The site on this target asks two things of a binder at once. Exposed aromatic and aliphatic side chains need apolar cover, while the loops around them present backbone groups and small polar side chains that need hydrogen-bonding partners. A binder that is only greasy leaves the polar groups unsatisfied, and one that is only polar wastes the apolar patch. The target is NrdH-redoxin from the Parcubacteria group, possibly one domain of a longer protein. Every structure and binding verdict below was computed; no affinity has been measured.

Target sequence: MEQNKIEQKHKVIVYTTPTCPYCVTLKAFLDEHQIPYEHKDASDPQVQQEMFVKCQCFSVPVIDIDGKIIVGFNRQEICTALDIKE

Starting minibinder: SNFFDRLRRNPRARRLYRRLRRRVLRRARRYPRLPEEAPGGPADRIMRRIMEAGEEEIERIAREAERLVDRELEEHPGAIINFFANYPPDD

In silico complex, binder last:
């Protein structure tokens, strides 16, 4: 899939599991705002280790925006980090 | 995962974790609709407290852990219910 946008402004990584309700909410939020992101499956032990290094946590979702780690679905912090006004 | 491997190796901590999970899931009935947001941290703080406790200290902190769970559940029901429903110990 080619991106026809002017410029991607943020490097976004999300850590989720398939059945986590707030993980579904986070992905829907990012899709609604057309934010590109890399998805990592937190059920994978290697991904769990990566999460633990970044935030010393194992709860999902986690979103990494340009190196800023936000644990859980915190709409206001995510909007601030992504420069989204609501 | 490192957390669940440690629980498997510490029977007293595993029993406390199961008690806390059962406590949360029973009280989850009071939250038929979860809040739209679930700021992170609450469950991780509780579990870190348990993992840092020594074997003899587990019984001493059990009431503290229950009080912490009750407080965090009241303040952060989405985060606490999301964690305890999705991360059961290996049985």
């Amino acid at each position: 899939m080619e991106q026809n946008k002017i410029e991607q402004k943020h490097k976004v990584i999300v850590y989720t599991t398939p059945t986590c309700p707030y993980c579904v909410t986070l992905k829907a939020f990012l899709d609604e705002h057309q934010i590109p992101y890399e998805h990592k499956d937190a059920s994978d032990p290697q991904v769990q280790q990566e999460m633990f290094v970044k935030c010393q946590c194992f709860s999902v979702p986690v979103i990494d925006i340009d190196g800023k780690i936000i644990v859980g679905f915190n709409r206001q912090e995510i909007c601030t980090a992504l420069d989204i006004k609501e | 995962s490192n957390f669940f491997d440690r629980l498997r190796r510490n029977p007293r901590a595993r029993r406390l974790y199961r008690r806390l999970r059962r406590r949360v899931l029973r009280r989850a009935r009071r939250y038929p609709r979860l809040p739209e947001e679930a700021p992170g941290g609450p469950a991780d703080r509780i579990m870190r407290r348990i993992m840092e406790a020594g074997e003899e200290e587990i019984e001493r902190i059990a009431r503290e852990a229950e009080r912490l769970v009750d407080r965090e559940l009241e303040e952060h029901p989405g985060a606490i219910i999301n964690f305890f429903a999705n991360y059961p110990p290996d049985d």

In the starting model, the binder's helix 1 placed Phe3 on the target's Phe58, and the loop before helix 3 ran past the target's Tyr22 and Phe73. Helix 3 lay near the target's Cys57 and Ser59. Helix 5 brought the binder's Asn82, Phe83 and Asn86 to the target's Tyr22, Phe58 and Cys20, followed by Tyr87, whose side chain hydrogen-bonded to the backbone of Phe58.

## Design 1: positions 41, 58 and 86

Carrying G41E/I58L/N86S, the binder was predicted to be greatly improved in binding relative to the starting design. On helix 5, Asn86 had packed on the target's Cys20; Ser86 kept that contact and added backbone hydrogen bonds to Thr17 and Thr19. Glu41 packed on Cys57, while residue 58 touched nothing steadily in either form. A small polar serine plausibly suits this tight loop, but the three substitutions were not separated. All three were carried forward.

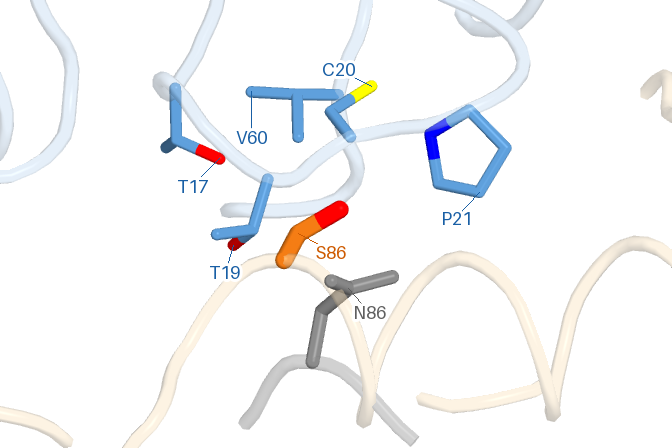
Close-up of N86S, with the old side chain in gray, the new one in orange and the target's Thr17, Thr19, Cys20, Pro21 and Val60 in blue. Throughout, dashed lines are the polar contacts of just the one model drawn; the discussion ignores those that don't recur across predictions.

## Design 2: positions 3, 37 and 82

Given F3Y/E37R/N82S, the variant was expected to fall short of the best design so far in binding the target, by a plain margin. The binder's Asn82, on helix 5, had used its side chain to hydrogen-bond to the backbone of the target's Tyr22 and Val60. Ser82 kept only the packing on Tyr22, perhaps because its side chain is shorter. Tyr3 still packed on Phe58, and Arg37 gained packing on Tyr22. None of the three was kept.

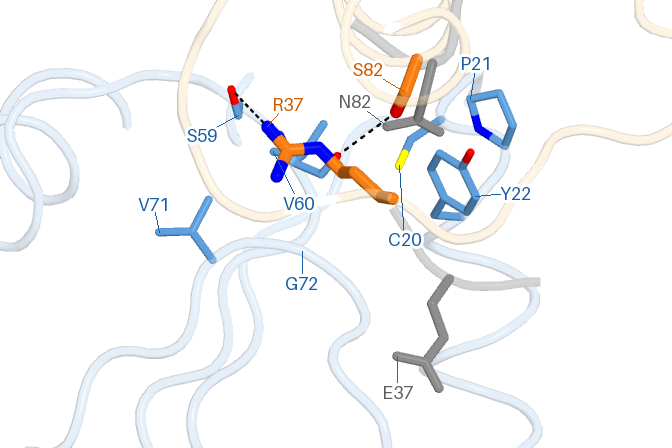
Close-up of N82S and E37R beside the target's Cys20, Pro21, Tyr22, Ser59, Val60, Val71 and Gly72.

## Design 3: positions 8, 35 and 85

The R8E/P35A/A85D variant was predicted to show far weaker binding than the best design so far. In that design, the binder's Arg8 packed on the target's Pro45 and hydrogen-bonded to Gln48, Pro35 made a backbone hydrogen bond to Tyr22, and Ala85 packed on Pro21 with a backbone hydrogen bond to Thr19. The variant gave no reliable placement, so its own contacts cannot be read. One plausible problem is the charge that Asp85 brings to a spot held by a small apolar side chain. The design was dropped.

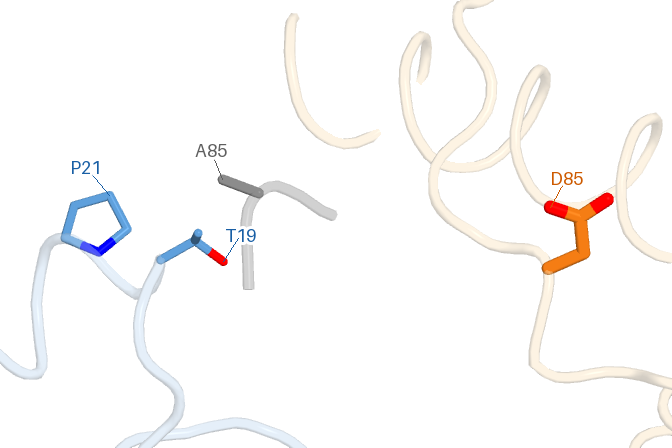
Close-up of A85D near the target's Thr19 and Pro21, with the variant laid onto the earlier design's pose.

## Design 4: positions 33, 44 and 65

With R33E/D44N/A65V introduced, the predicted verdict for binding was improvement, of moderate size. Residues 33 and 65 had no steady contact with the target before or after. On helix 3, the binder's Asp44 had only grazed Cys57 and Ser59, and Asn44 grazed the same pair plus Phe58. The contacts do not explain the gain; losing a negative charge at position 44 may have helped. All three substitutions were carried forward.

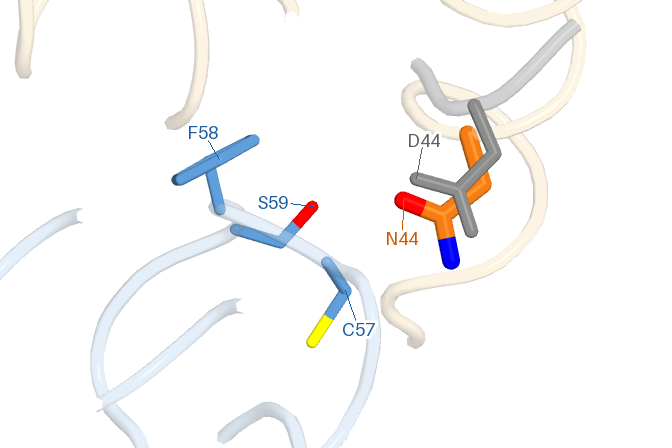
Close-up of D44N beside the target's Cys57, Phe58 and Ser59.

## Design 5: positions 82, 83 and 85

Carrying N82M/F83A/A85D, the binder was predicted to be severely impaired in binding relative to the best design so far. All three residues lie on helix 5. Asn82 had bonded to the backbone of the target's Tyr22 and Val60, Phe83 had packed on Phe58, and Ala85 had sat on Pro21. No dependable pose emerged for the variant. Methionine cannot replace asparagine's hydrogen bonds and alanine offers far less apolar surface than phenylalanine, so a combined loss is plausible. The substitutions were set aside.

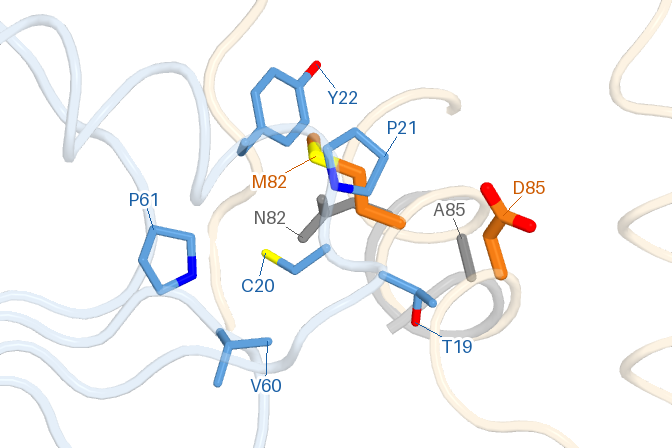
Close-up of N82M and A85D near the target's Thr19, Cys20, Pro21, Tyr22, Val60 and Pro61, with the variant laid onto the earlier design's pose.

## Design 6: positions 85, 86 and 87

Given A85L/S86N/Y87F, the variant was expected to fall far short of the best design so far in binding the target. The binder's Tyr87 had packed on the target's Thr17, Ala42, Phe58 and Val60 while its side chain hydrogen-bonded to the backbone of Phe58. Phenylalanine stays aromatic but lacks the hydroxyl needed for that bond, a likely contributor. Asn86 merely restored the starting residue, and Leu85 added bulk against Pro21. The model was too uncertain to show the new contacts, and nothing was kept.

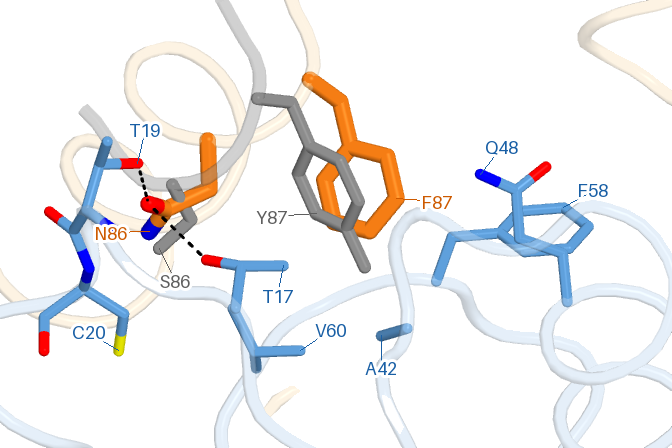
Close-up of Y87F and S86N near the target's Thr17, Thr19, Cys20, Ala42, Gln48, Phe58 and Val60.

## Design 7: positions 4, 8 and 36

The F4L/R8E/E36I variant was also predicted to show far weaker binding than the best design so far. On helix 1, the binder's Phe4 had packed on the target's Gln48 and Phe58, next to Arg8 with its contacts to Pro45 and Gln48. Glu36, in the loop, had only brushed Tyr22 and Phe73. The variant's placement could not be trusted. Reversing the charge at position 8 is a reasonable suspect, since glutamate could not be expected to replace arginine's long, positive side chain. The best design so far stood.

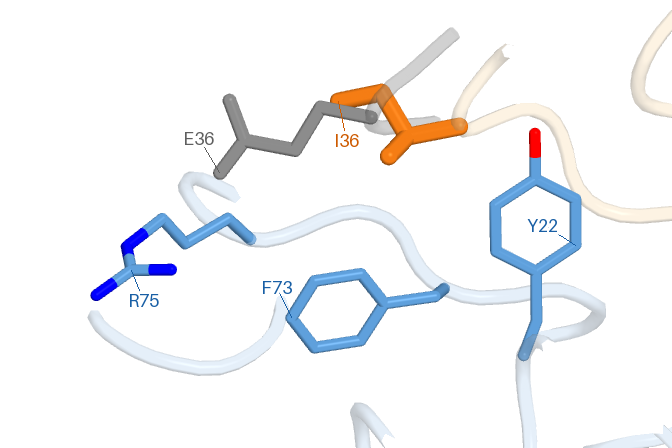
Close-up of E36I near the target's Tyr22, Phe73 and Arg75, with the variant laid onto the earlier design's pose.

## Design 8: positions 2, 38 and 87

With N2Y/A38F/Y87T introduced, the predicted verdict for binding was severe impairment. The binder's Asn2 had hydrogen-bonded to the target's Gln49 and packed on Phe52 and Phe58, while Ala38 had packed on Tyr22. Tyr87 had joined apolar packing to a hydrogen bond at Phe58. Threonine keeps a hydroxyl but loses the aromatic ring, which may have mattered. With no settled pose, the shares of the three substitutions stay unknown, and all were discarded.

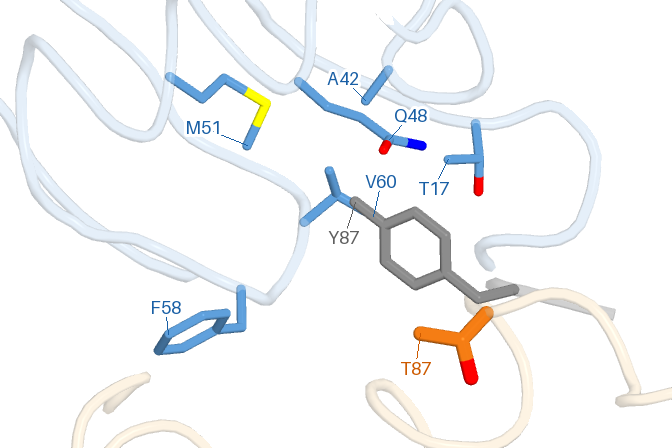
Close-up of Y87T near the target's Thr17, Ala42, Gln48, Met51, Phe58 and Val60.

## Design 9: positions 3, 4 and 86

Carrying F3I/F4R/S86F, the binder was predicted to be severely impaired in binding relative to the best design so far. The binder's Phe3 and Phe4 had both packed on the target's Phe58, and Ser86 had fitted against Cys20 with backbone hydrogen bonds to Thr17 and Thr19. The substitutions removed two aromatic rings from helix 1 and put a large one where a small serine had been. That mismatch in size and character may explain the lack of a convincing pose. None was carried on.

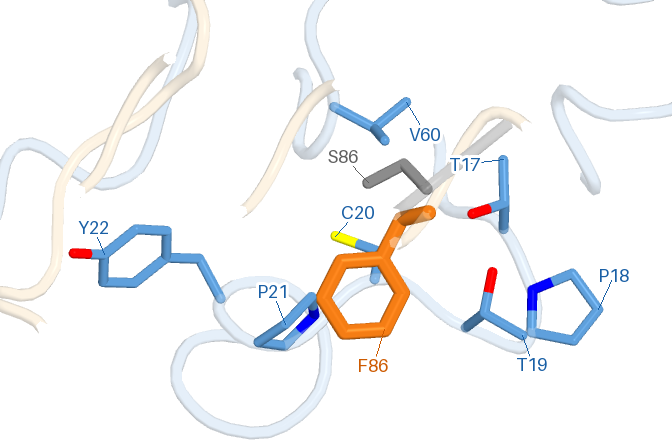
Close-up of S86F near the target's Thr17, Pro18, Thr19, Cys20, Pro21, Tyr22 and Val60, with the variant laid onto the earlier design's pose.

## Design 10: positions 3, 87 and 88

Given F3L/Y87W/P88S, the variant was expected to fall far short of the best design so far in binding the target. Here the contacts could be read. Leu3 still packed on the target's Phe58, and Trp87 kept the side-chain hydrogen bond to that residue's backbone but no longer packed on its ring. The binder's Asn2 and Phe4 also lost Phe58, and Arg8 lost Pro45. Tryptophan's extra bulk may have disturbed the fit, though Leu3 could have contributed. The design was not kept.

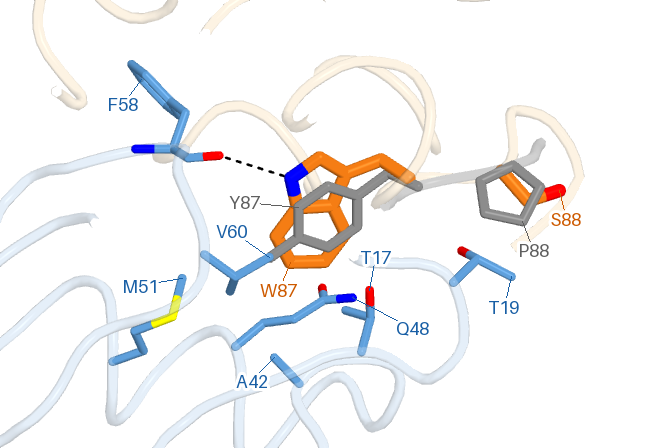
Close-up of Y87W and P88S beside the target's Thr17, Thr19, Ala42, Gln48, Met51, Phe58 and Val60.

## Design 11: positions 8, 83 and 85

For the R8I/F83N/A85T variant, the model predicted far weaker binding than for the best design so far. Ile8 made no steady contact, so the links to the target's Pro45 and Gln48 disappeared. Asn83 only skimmed Phe58 and Ser59 where Phe83 had packed, and Thr85 lost Ala85's firm contacts with Thr19 and Pro21. Polar asparagine is a poor stand-in for an aromatic ring on Phe58, a likely part of the loss. All three substitutions were left behind.

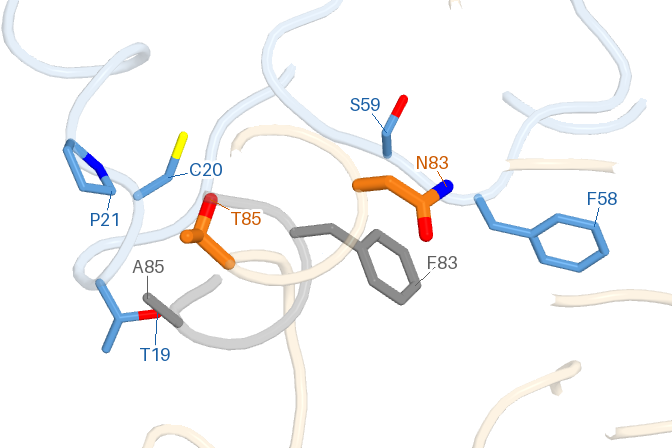
Close-up of A85T and F83N beside the target's Thr19, Cys20, Pro21, Phe58 and Ser59.

## Design 12: positions 34, 78 and 86

With L34F/G78W/S86E introduced, the predicted verdict for binding was severe impairment. Yet some contacts grew: Phe34 packed on the target's Pro21 and Tyr22, and Glu86 hydrogen-bonded to Thr17, Thr19 and the backbone of Cys20. Against that, the binder's Asn2 and Phe4 stopped packing on Phe58. The contact changes do not settle the matter; a cost for placing glutamate's charge in this loop is one possibility. The best design so far remained in place.

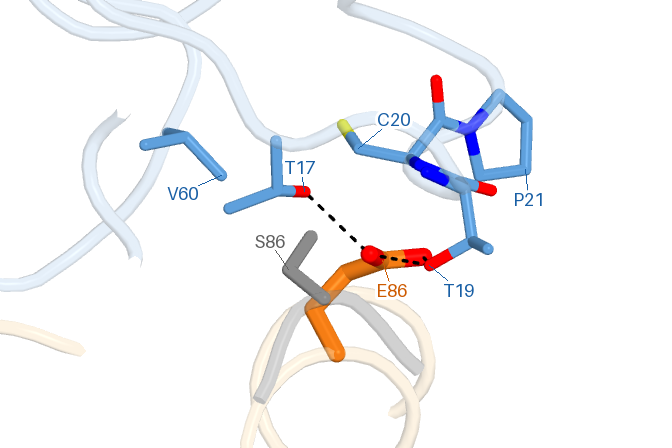
Close-up of S86E beside the target's Thr17, Thr19, Cys20, Pro21 and Val60.

## Design 13: positions 3, 82 and 83

Carrying F3H/N82G/F83L, the binder was predicted to be severely impaired in binding relative to the best design so far. His3 still packed on the target's Phe58 and also reached Gln48. On helix 5, however, Gly82 had no side chain to bond to the backbone of Tyr22 and Val60, and Leu83 made no steady contact at all. Losing both helix 5 anchors is the simplest reading, without dividing the blame. The substitutions were rejected.

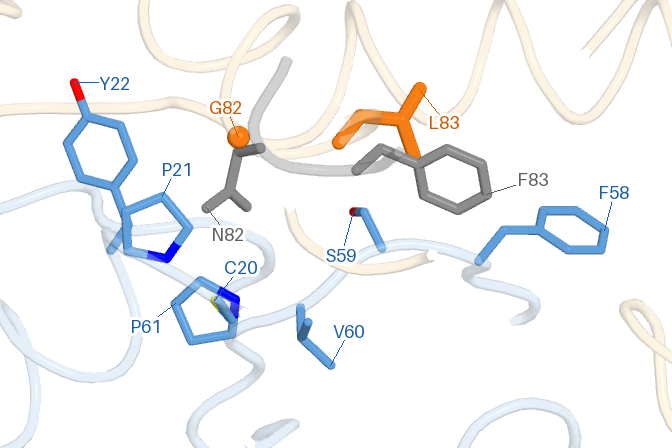
Close-up of N82G and F83L beside the target's Cys20, Pro21, Tyr22, Phe58, Ser59, Val60 and Pro61.

## Design 14: positions 2, 35 and 83

Given N2V/P35I/F83H, the variant was expected to fall far short of the best design so far in binding the target. Val2 packed on the target's Gln48 and Gln49 but lost Phe52, Phe58 and the hydrogen bond to Gln49. Ile35 lost the backbone bond to Tyr22, and His83 merely skimmed Ser59. The binder's Phe4 also left Phe58, so that ring lost much of its apolar cover, which may account for the result. Nothing was carried forward.

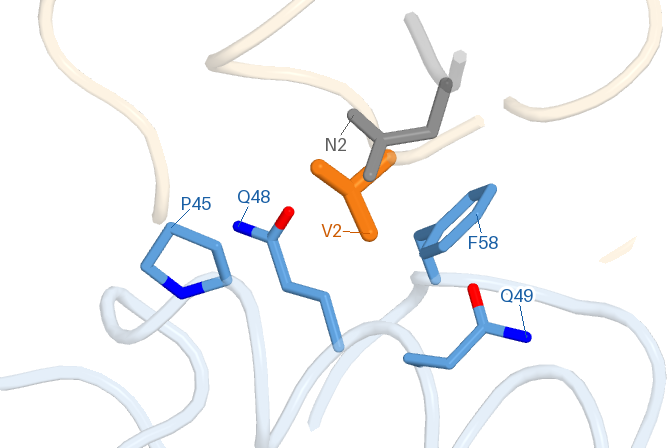
Close-up of N2V beside the target's Pro45, Gln48, Gln49 and Phe58, with the old binder laid onto the new pose.

## Design 15: positions 36, 38 and 40

The E36K/A38V/G40V variant was predicted to show stronger binding than the best design so far, by a moderate step. Lys36 packed on the target's Tyr22, Thr25 and Phe73, with hydrogen bonds to Thr25 and, backbone to backbone, to Phe73. Val38 packed on Tyr22, Val71 and Gly72, and Val40 on Cys57 and Val71. Larger apolar side chains probably cover this stretch better than alanine and glycine, though the three substitutions were tested only together. All were carried forward.

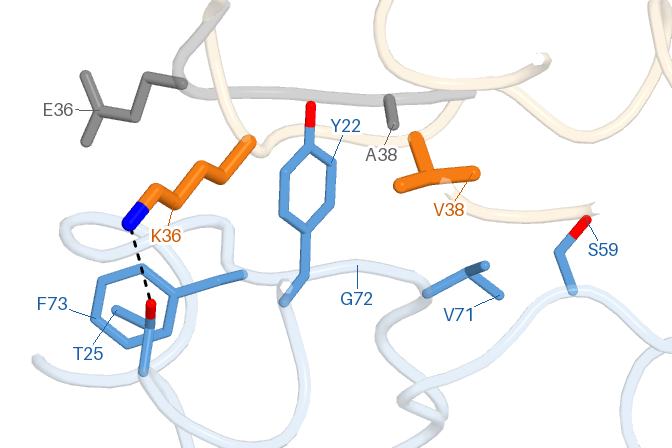
Close-up of E36K and A38V beside the target's Tyr22, Thr25, Ser59, Val71, Gly72 and Phe73, with the old binder laid onto the new pose.

## Design 16: positions 8, 36 and 87

With R8L/K36E/Y87L introduced, the predicted verdict for binding was severe impairment. Glu36 undid the lysine just gained, Leu8 removed the arginine that had met the target's Pro45 and Gln48, and Leu87 replaced the tyrosine that had packed on Thr17 and Phe58. No trustworthy pose resulted. Glutamate at position 36 had been present in earlier, well-placed designs, so the loss of polar groups at 8 and 87 may weigh more. The substitutions were dropped.

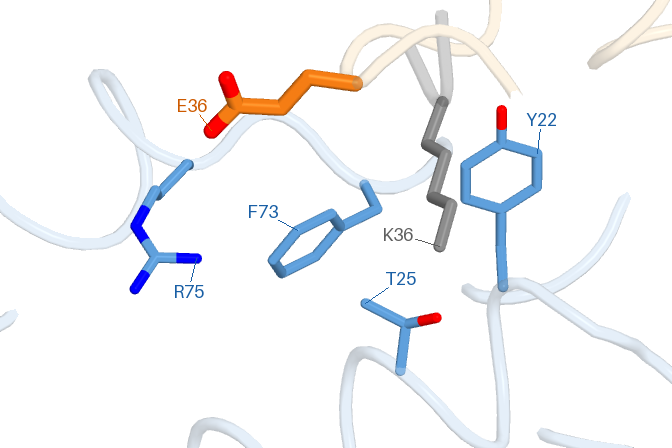
Close-up of K36E near the target's Tyr22, Thr25, Phe73 and Arg75.

## The best design overall

The best design overall was the one that gained E36K/A38V/G40V, on top of G41E/I58L/N86S and R33E/D44N/A65V. Its predicted binding was far stronger than that of the starting design.

Final sequence: SNFFDRLRRNPRARRLYRRLRRRVLRRARRYPELPKEVPVEPANRIMRRIMEAGEEELERIAREVERLVDRELEEHPGAIINFFASYPPDD

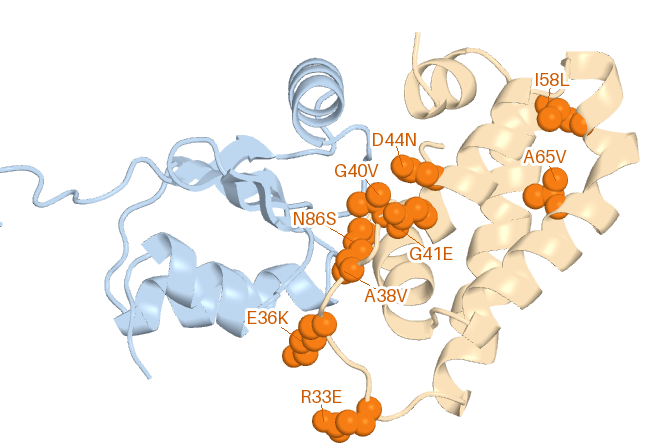
The whole final complex, with the target in pale blue, the binder in pale orange and the side chains that differ from the start as orange spheres.

## What this target wants from a binder

The predictions favor a binder that covers the target's Phe58 with aromatic side chains while meeting the nearby loops with precise polar contacts. Phe83 is the clearest case: alanine, asparagine, leucine and histidine all appeared in much weaker predicted designs, though always with other substitutions. Phe4 is best kept too, with the same caveat. Phe3 looks less certain, since its replacements often still packed on Phe58.

Tyr87 appears to need both its ring and its hydroxyl; phenylalanine, threonine, tryptophan and leucine all came with large predicted losses. Asn82 is favored for its side-chain bonds to the backbone of Tyr22 and Val60. Arg8 suits Pro45 and Gln48 better than glutamate, isoleucine or leucine appeared to. Near Cys20, the small residues Ala85 and Ser86 are favored, and charge or bulk there is best avoided. Pro35 is also worth keeping.

Along the loop leading into helix 3, lysine at 36 and valines at 38 and 40 are favored as a set, while phenylalanine at 38 appeared only in a failing combination. Because substitutions were always made in threes, each of these preferences is a lead to be tested singly, not a settled rule.